# Tuning an antibody against a bacterial sigma factor

The target was a bacterial sigma-70 family RNA polymerase sigma factor, possibly just one domain of it. Its binding site comprised a short loop and parts of the neighbouring helices.

Target sequence: MSADVTANPPAREDTPESTDAVVDRVVVQQTLDQLGPPQDEILRMAYTEDLPLKTIAERLDMPLGTVKSHIHRGLARMRKSLEVHND

Starting antibody Fv: VH: QVQLVESGGGLVKPGGSLRLSCVSSGFIFSESLMSWVRQAPGGGLEWVANISARRGYVYYVDSVKGRFTSSRDNTKNSLFLQLNSLRAEDTGIYYCTRSNDDSYNWGQGTLVTVSS VL: DVVLTQSPLSLPVILGQPASISCRSSQSLGDPDNPDALNWFQQRPGQSPRRLIYKVSERDSGVPERFSGSGSGTDFTLEISRVEAEDVGIYYCMQDWIYPLTFGQGTKVEIK

This is the structural model for those sequences.
């Protein structure tokens, strides 16, 4: 099962965490680590910590348009990386 | 009162190096976004670098990447810009600036002249 | 890179009369949820620049009400409702929406 890197994926319902879900989280974490700064930190803040993009921009002292650009490019790079590592 | 004082400018031949400093007071330096902005002899302003308060990220305009390095020392309220491989087009007044939500402050500038 | 084009580049004015400076951006400087990231700076002769306006229309502290900013998308304007002698200098627009941060070429305001 490929990790879904698009915004707002559906939450898993009321089931114990499966082996596939654990593996998918590990692959997503490894893919994030491969991005490097600042994209890895920006994507963690946006999608793992659910921070608003304006808050990310303030915390990083980075223009908001630059934050959005990094997210767009970082997600594209993650999609390519996950295609290579597909299960 | 916010103060930003640049120093280290001078006359240097192409290919030479200079180190600029900006000493600050009157605000919490460790929490402030700091920048270098330069002004060409004709008056044009060019952003050179941003040095984030958090994470130590430094972003440069492309024309100086690989030649200029900026850093900050929060214990000395100081910002630095190392200028290497200088070119005639780097000639100008170099300003240290401080930005936060409610203010934007400039130092007086230090003159860098790159000439044969 | 975002290019900011100012017009006019030289603006002779008459004391007490209005003045207007245009800044055009090569791309949008914002999104629907945020003010556009367009700023105006003034540089009086022999001085460092000073910010007048941020977020298109917000005056910085201590900036006289005769300065106002407007615009959206790619077209922005700085207006001086009644020019005073101390308004002589060079005015720059600047965008901080996306790296690299960029300035307009400057508009030199001088008294006729």
């Amino acid at each position: 099962m490929s990790a879904d890197v698009t915004a707002n994926p559906p939450a898993r319902e009321d089931t114990p965490e499966s082996t596939d879900a654990v593996v998918d989280r590990v692959v997503v974490q490894q893919t994030l680590d491969q991005l490097g700064p600042p994209q890895d930190e920006i994507l963690r803040m946006a999608y793992t910590e659910d921070l608003p993009l304006k808050t990310i921009a303030e915390r990083l002292d980075m223009p908001l348009g630059t934050v959005k650009s990094h997210i767009h490019r970082g997600l594209a790079r993650m999609r390519k990386s996950l295609e290579v590592h597909n299960d | 009162q916010v103060q930003l004082v640049e120093s280290g400018g001078g006359l240097v031949k192409p290919g030479g190096s200079l180190r600029l400093s900006c000493v600050s007071s009157g605000f919490i330096f460790s929490e402030s976004l700091m920048s270098w902005v330069r002004q060409a002899p004709g008056g044009g302003l060019e952003w050179v670098a941003n040095i984030s308060a958090r994470r130590g990220y430094v972003y440069y305009v492309d024309s100086v990447k690989g030649r200029f390095t900026s850093s900050r020392d929060n214990t000395k309220n100081s910002l630095f810009l190392q200028l290497n491989s200088l070119r005639a087009e780097d000639t100008g007044i170099y300003y240290c600036t401080r930005s936060n939500d409610d203010s934007y402050n400039w130092g007086q500038g230090t003159l860098v002249t790159v000439s044969s | 890179d975002v290019v900011l084009t100012q017009s006019p580049l030289s603006l002779p004015v008459i004391l007490g009369q209005p003045a207007s400076i245009s800044c055009r951006s090569s791309q949008s400087l914002g999104d629907p949820d945020n003010p556009d990231a367009l700023n105006w700076f003034q540089q009086r002769p022999g001085q460092s620049p000073r910010r007048l306006i941020y977020k298109v229309s917000e005056r910085d502290s201590g900036v006289p009400e005769r300065f106002s900013g407007s615009g959206s998308g790619t077209d922005f304007t700085l207006e001086i409702s009644r020019v005073e002698a101390e308004d002589v200098g060079i005015y720059y627009c600047m965008q901080d929406w996306i790296y690299p941060l960029t300035f307009g070429q400057g508009t030199k305001v001088e008294i006729k």

Numbering runs sequentially along each chain, with antibody residues labelled VH or VL. All structures and binding changes came from a computational model, and none was measured.

Initially, VH lay against target Pro37, Pro38, Glu41, Asp61 and Met62, while VL covered target Pro63 through Thr66 and Lys68. A script chose the mutations, and each trial was compared with the incumbent, the best design so far.

## Trial 1

Where VH Arg54Lys/Tyr59Arg and VL Tyr99Ser/Leu101Lys were made, predicted affinity fell sharply. No reliable complex emerged. The mutations removed the rings resting on target Met62, Pro63 and Thr66 and added positive charge nearby, though no single cause could be isolated.

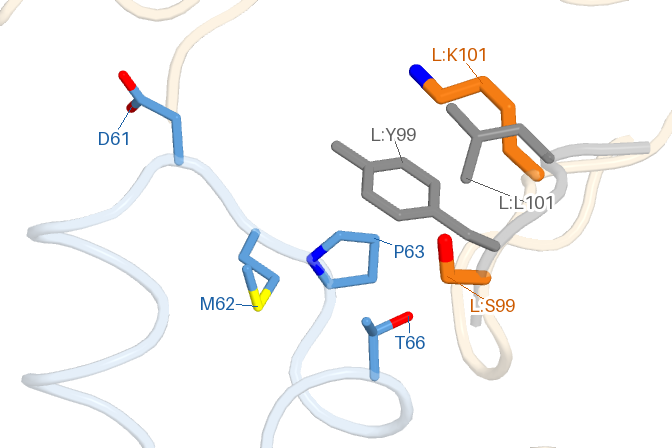
VL Tyr99Ser/Leu101Lys laid onto the earlier pose near target Met62, Pro63 and Thr66, with old side chains gray, new ones orange and target residues blue. Throughout, dashed lines are the polar contacts of just the one model drawn; some don't hold up in repeat predictions, and the text doesn't count them.

## Trial 2

Following VH Ser52Gly/Tyr59Ile and VL Asn34Thr/Trp97Arg, the complex showed severely impaired binding in the model. The antibody could not be placed confidently. The original residues had touched target Asp61, Met62, Leu64, Gly65 and Lys68, and VL Arg97 may have been repelled by that lysine.

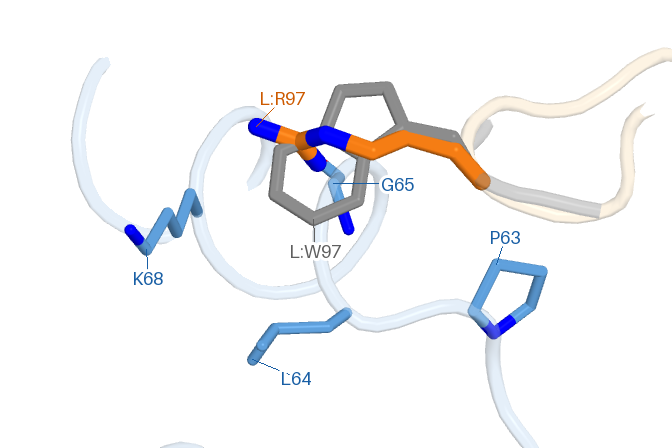
VL Trp97Arg laid onto the earlier pose beside target Leu64, Gly65 and Lys68.

## Trial 3

The predicted consequence of VL Ile98Pro was greatly weakened binding. The isoleucine had rested against target Gly65 and Thr66, and the variant had no dependable pose. Proline restricts the backbone, so it probably distorted CDR-L3, where the flanking residues made backbone hydrogen bonds to the target.

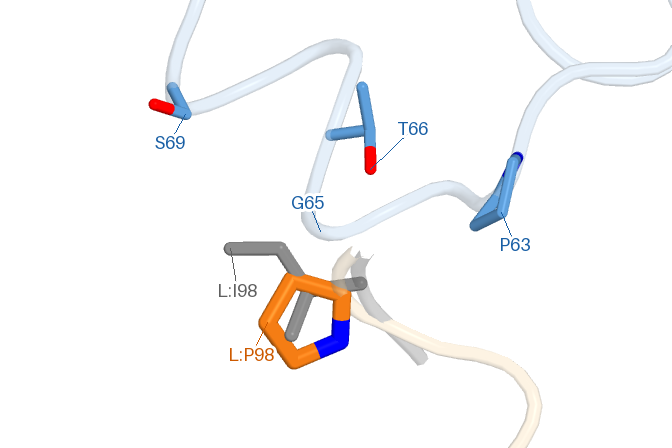
VL Ile98Pro laid onto the earlier pose beside target Gly65 and Thr66.

## Trial 4

The variant with VH Arg55Tyr and VL Asn34His received a beneficial computed verdict. VH Tyr55 gave up the arginine's salt bridge to target Glu41 but lay against Glu41, Met45 and Leu60. VL His34 kept target Leu64 and also reached Lys54. The broader packing plausibly outweighed losing both the salt bridge and VH Tyr57's hydrogen bond to target Glu41. This pair entered the incumbent.

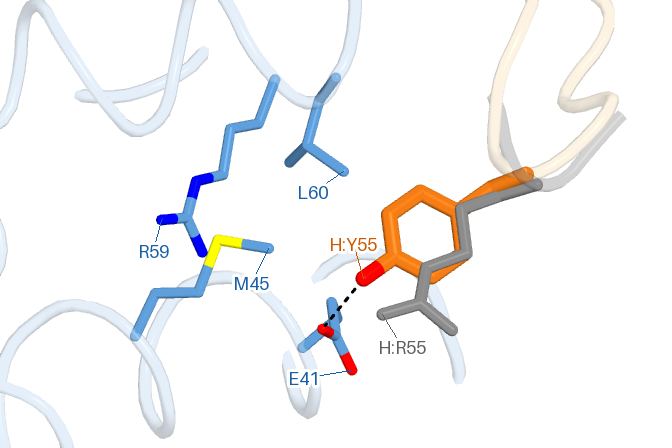
VH Arg55Tyr among target Glu41, Met45 and Leu60.

## Trial 5

Against the incumbent, VL Tyr99Phe/Leu101Trp was predicted to leave a far poorer binder. No convincing arrangement was found. VL Tyr99 had covered target Pro63 and Thr66, while VL Leu101 only grazed Pro63. Either the missing hydroxyl or crowding by tryptophan could have been responsible.

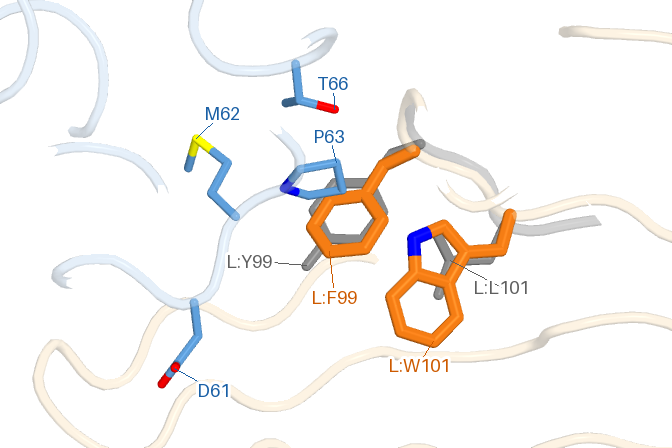
VL Tyr99Phe/Leu101Trp near target Met62, Pro63 and Thr66.

## Trial 6

When VL Tyr99His was applied alone, expected binding went down. Histidine retained the backbone hydrogen bond to target Thr66 and the contact with Pro63, but no longer packed against Thr66. VH Tyr55 picked up target Arg59, yet the smaller ring at VL 99 seemed to cover its patch less well.

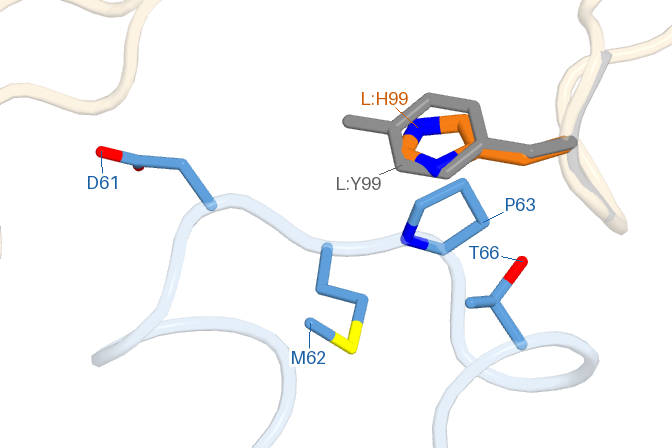
VL Tyr99His beside target Pro63 and Thr66.

## Trial 7

With VH Ser52His/Asp102Tyr and VL Glu58Asn/Asp96His, modelled affinity climbed. Where serine had touched target Asp61, VH His52 hydrogen-bonded to the Leu60 backbone and leaned on Met62. VL His96 sat closer against target Pro63, while VH 102 and VL 58 made no lasting contact before or after.

Nearby, VH Tyr57 reached target Met62 and VH Tyr59 hydrogen-bonded to His70, although VH Ala53 lost its bond to Asp61 and VL Trp97 left Lys68. All four mutations were carried forward, with their individual contributions unresolved.

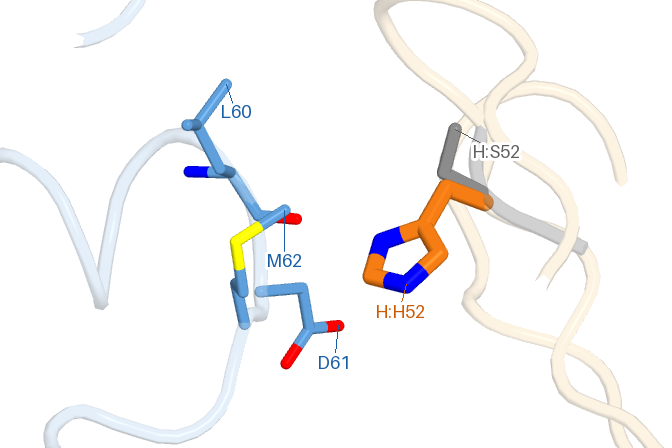
VH Ser52His near target Leu60, Asp61 and Met62, with the old binder laid onto the new pose.

## Trial 8

After VH Leu33Met, the computed complex showed impaired binding. Both side chains touched target Asp61, but VH Tyr59 lost its hold on target Met62 and His70. The branched leucine may have supported the neighbouring loop better than flexible methionine did.

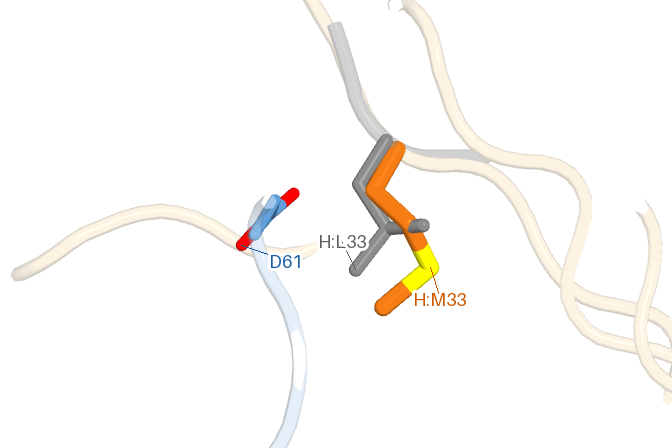
VH Leu33Met beside target Asp61.

## Trial 9

VH Tyr59His resulted in weaker predicted binding. The shorter ring only brushed target Met62 and missed the hydrogen bond to His70, while VH Tyr57 also left Met62. New hydrogen bonds, from VH His52 to the target Asp61 backbone and VH Tyr57 to Glu41, apparently could not compensate.

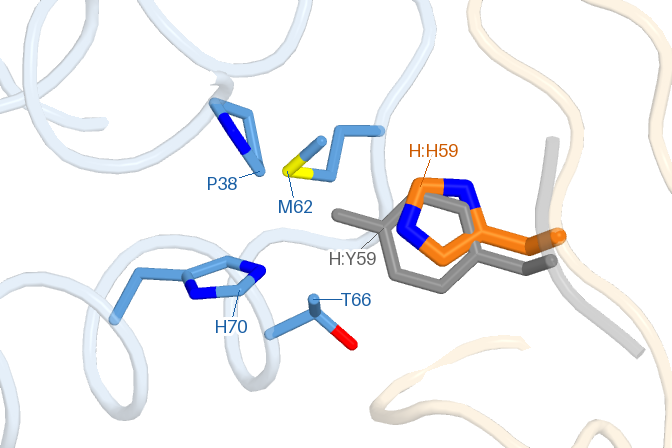
VH Tyr59His near target Met62 and His70.

## Trial 10

The model judged VH Tyr59Met strongly detrimental. Methionine made no consistent target contact, and both VH His52 and VH Tyr57 came away from target Met62. Together with the histidine result, this suggested that tyrosine's long, rigid side chain and hydroxyl organised the cluster around Met62.

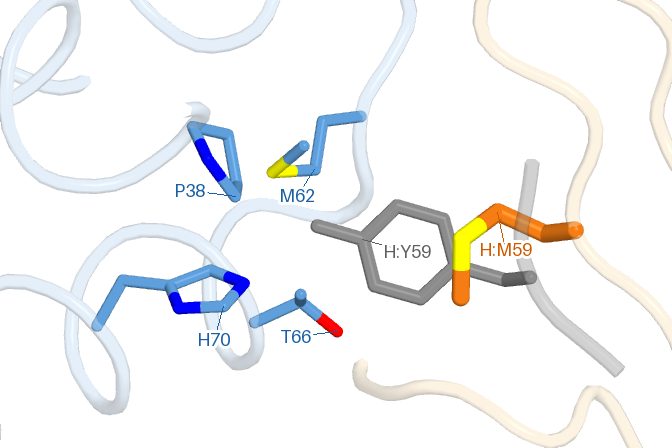
VH Tyr59Met near target Met62 and His70.

## Trial 11

Relative to the incumbent, VH Ser103Ile was predicted to give a better binder. Neither residue held a steady target contact. However, neighbouring VH Tyr102 now hydrogen-bonded to the backbone of target Asp61 and Met62 and packed against Pro63, from which VL His96 withdrew. Isoleucine probably acted indirectly, by shaping CDR-H3, and it was kept.

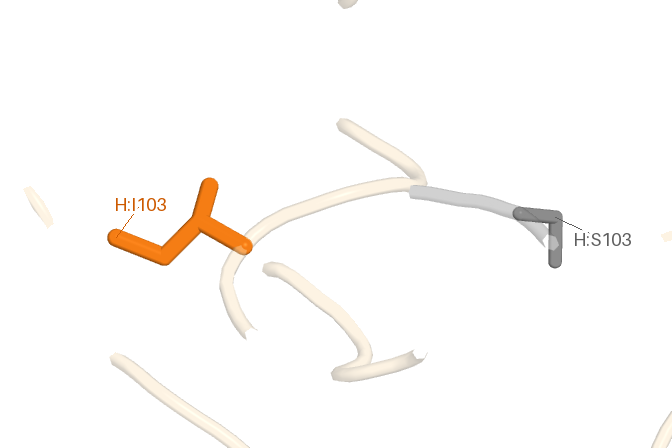
VH Ser103Ile, with the old binder laid onto the new pose and no target residue close enough to draw.

## Trial 12

Once VH Tyr57Arg/Tyr102Arg and VL Tyr99Phe/Leu101Phe were applied, predicted binding went down steeply. The antibody adopted a different pose. VH Arg57 merely skimmed target Glu41, abandoning Pro37, Pro38 and Met62, and VH Arg102 lost the tyrosine's grip on the loop. VL Phe99 moved to target Pro38, Leu60 and Met62, and VL Phe101 to Asp61 and Met62, seemingly poor substitutes for the former contacts.

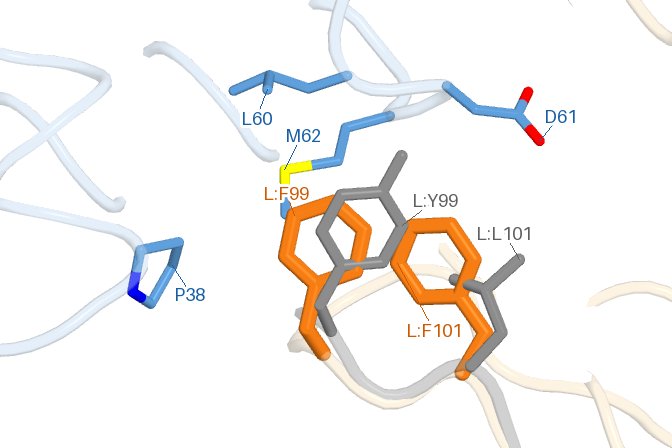
VL Tyr99Phe/Leu101Phe near target Pro38, Leu60, Asp61 and Met62, with the old binder laid onto the new pose.

## Trial 13

Where VH Tyr55Asn/Tyr102Lys and VL His96Leu/Trp97Ile were introduced, computed affinity plunged. The model settled on no trustworthy pose. Rings that had met target Leu60, Pro63, Leu64 and Gly65 disappeared together, along with VH Tyr102's hydroxyl, so the blame could not be apportioned.

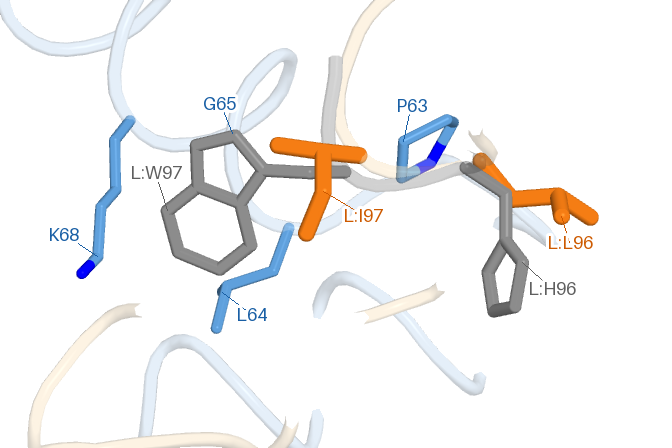
VL His96Leu/Trp97Ile near target Pro63, Leu64, Gly65 and Lys68.

## Trial 14

Following the reversion VH His52Ser, the modelled complex bound less well. Serine hydrogen-bonded to target Asp61, and VH Ala53 regained its bond there. But histidine's contacts with target Leu60 and Met62 vanished, as did those of VH Tyr57 with Met62, VH Tyr59 with His70 and VH Tyr102 with Asp61. This isolated a benefit of histidine, which likely helped align the surrounding tyrosines.

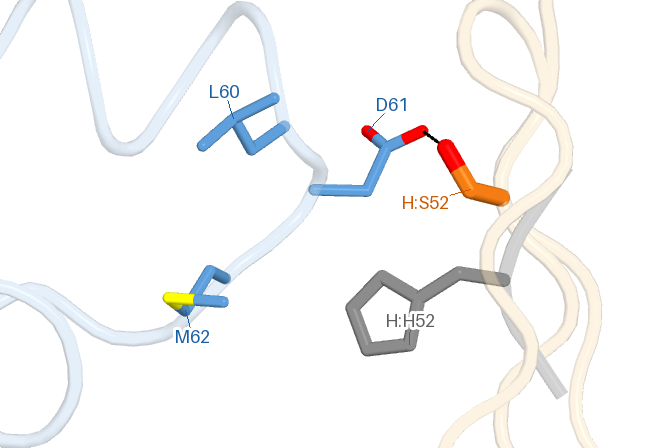
VH His52Ser beside target Leu60, Asp61 and Met62.

## Trial 15

The expected consequence of VH Tyr57Leu with VL Trp97Gln was roughly preserved binding. VH Leu57 kept only target Pro38, while VH Tyr55 shifted from Leu60 to Pro37. VL Gln97 lost tryptophan's packing on target Leu64, Gly65 and Lys68 but retained the backbone hydrogen bond to Gly65. That bond may have mattered more than the ring, though the contacts did not fully explain the tolerance. The incumbent stayed.

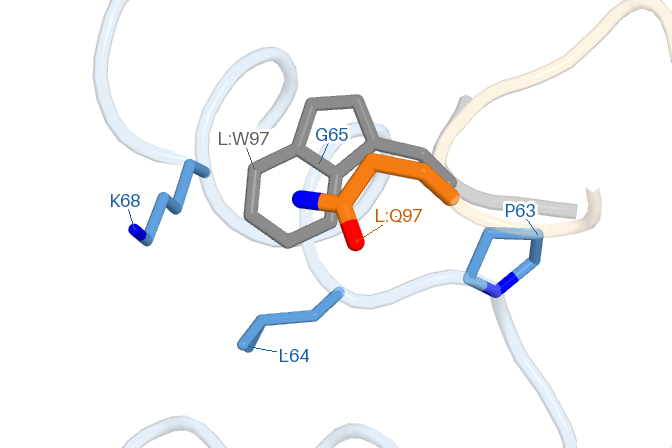
VL Trp97Gln beside target Leu64, Gly65 and Lys68.

## Trial 16

The computed verdict on VH Tyr59Phe/Tyr102Lys with VL Asp31Glu/Tyr99Gly was heavily detrimental. No credible complex formed. The mutations removed the hydroxyls bonding to target His70 and the loop backbone, stripped rings from Pro63, and lengthened Lys68's salt-bridge partner. Any of these could have contributed.

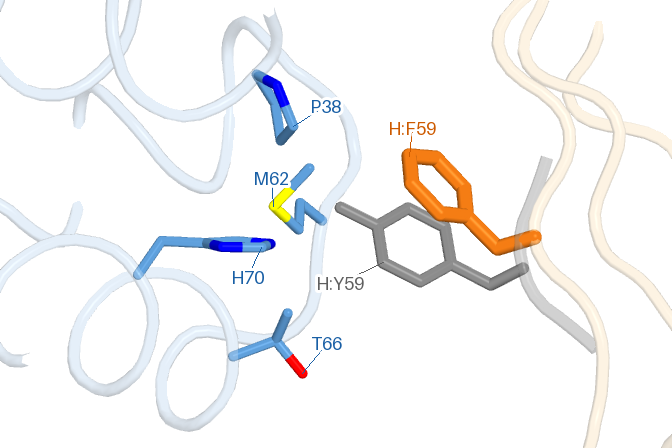
VH Tyr59Phe laid onto the earlier pose near target Met62 and His70.

## The final design

The best design came from trial 11, carrying VH Ser52His/Arg55Tyr/Asp102Tyr/Ser103Ile and VL Asn34His/Glu58Asn/Asp96His. It was predicted to bind far better than the start, with a confidently modelled interface.

Final sequence: VH: QVQLVESGGGLVKPGGSLRLSCVSSGFIFSESLMSWVRQAPGGGLEWVANIHARYGYVYYVDSVKGRFTSSRDNTKNSLFLQLNSLRAEDTGIYYCTRSNDYIYNWGQGTLVTVSS VL: DVVLTQSPLSLPVILGQPASISCRSSQSLGDPDHPDALNWFQQRPGQSPRRLIYKVSNRDSGVPERFSGSGSGTDFTLEISRVEAEDVGIYYCMQHWIYPLTFGQGTKVEIK

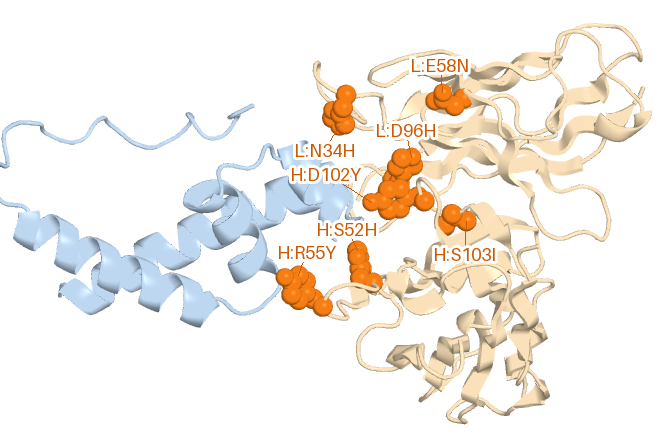
The whole final complex, with the target pale blue, the binder pale orange and side chains that differ from the start as orange spheres.

## What this target wants

The predictions favored rings around target Leu60 through Pro63, especially ones able to hydrogen-bond. They preferred histidine at VH 52, tyrosine at VH 59 spanning target Met62 and His70, and tyrosine at VL 99 covering Pro63 and Thr66. VH Tyr102 engaged the loop backbone once isoleucine sat beside it, and leucine beat methionine at VH 33.

VH Tyr55 on target Leu60 and VL His34 on Leu64 were favored as a pair. VL Asp31 supplied a salt bridge to target Lys68, though it was never tested alone. CDR-L3 backbone bonds to target Gly65 and Thr66 persisted in the final design, while VH 57 and VL 97 tolerated leucine and glutamine together.

The predictions argued against proline at VL 98, smaller or floppier replacements for VH Tyr59, and a smaller ring at VL 99. Every variant placing arginine or lysine at the loop-facing positions VH 59, VH 102, VL 97 or VL 101 also fared badly, although always in company with other mutations.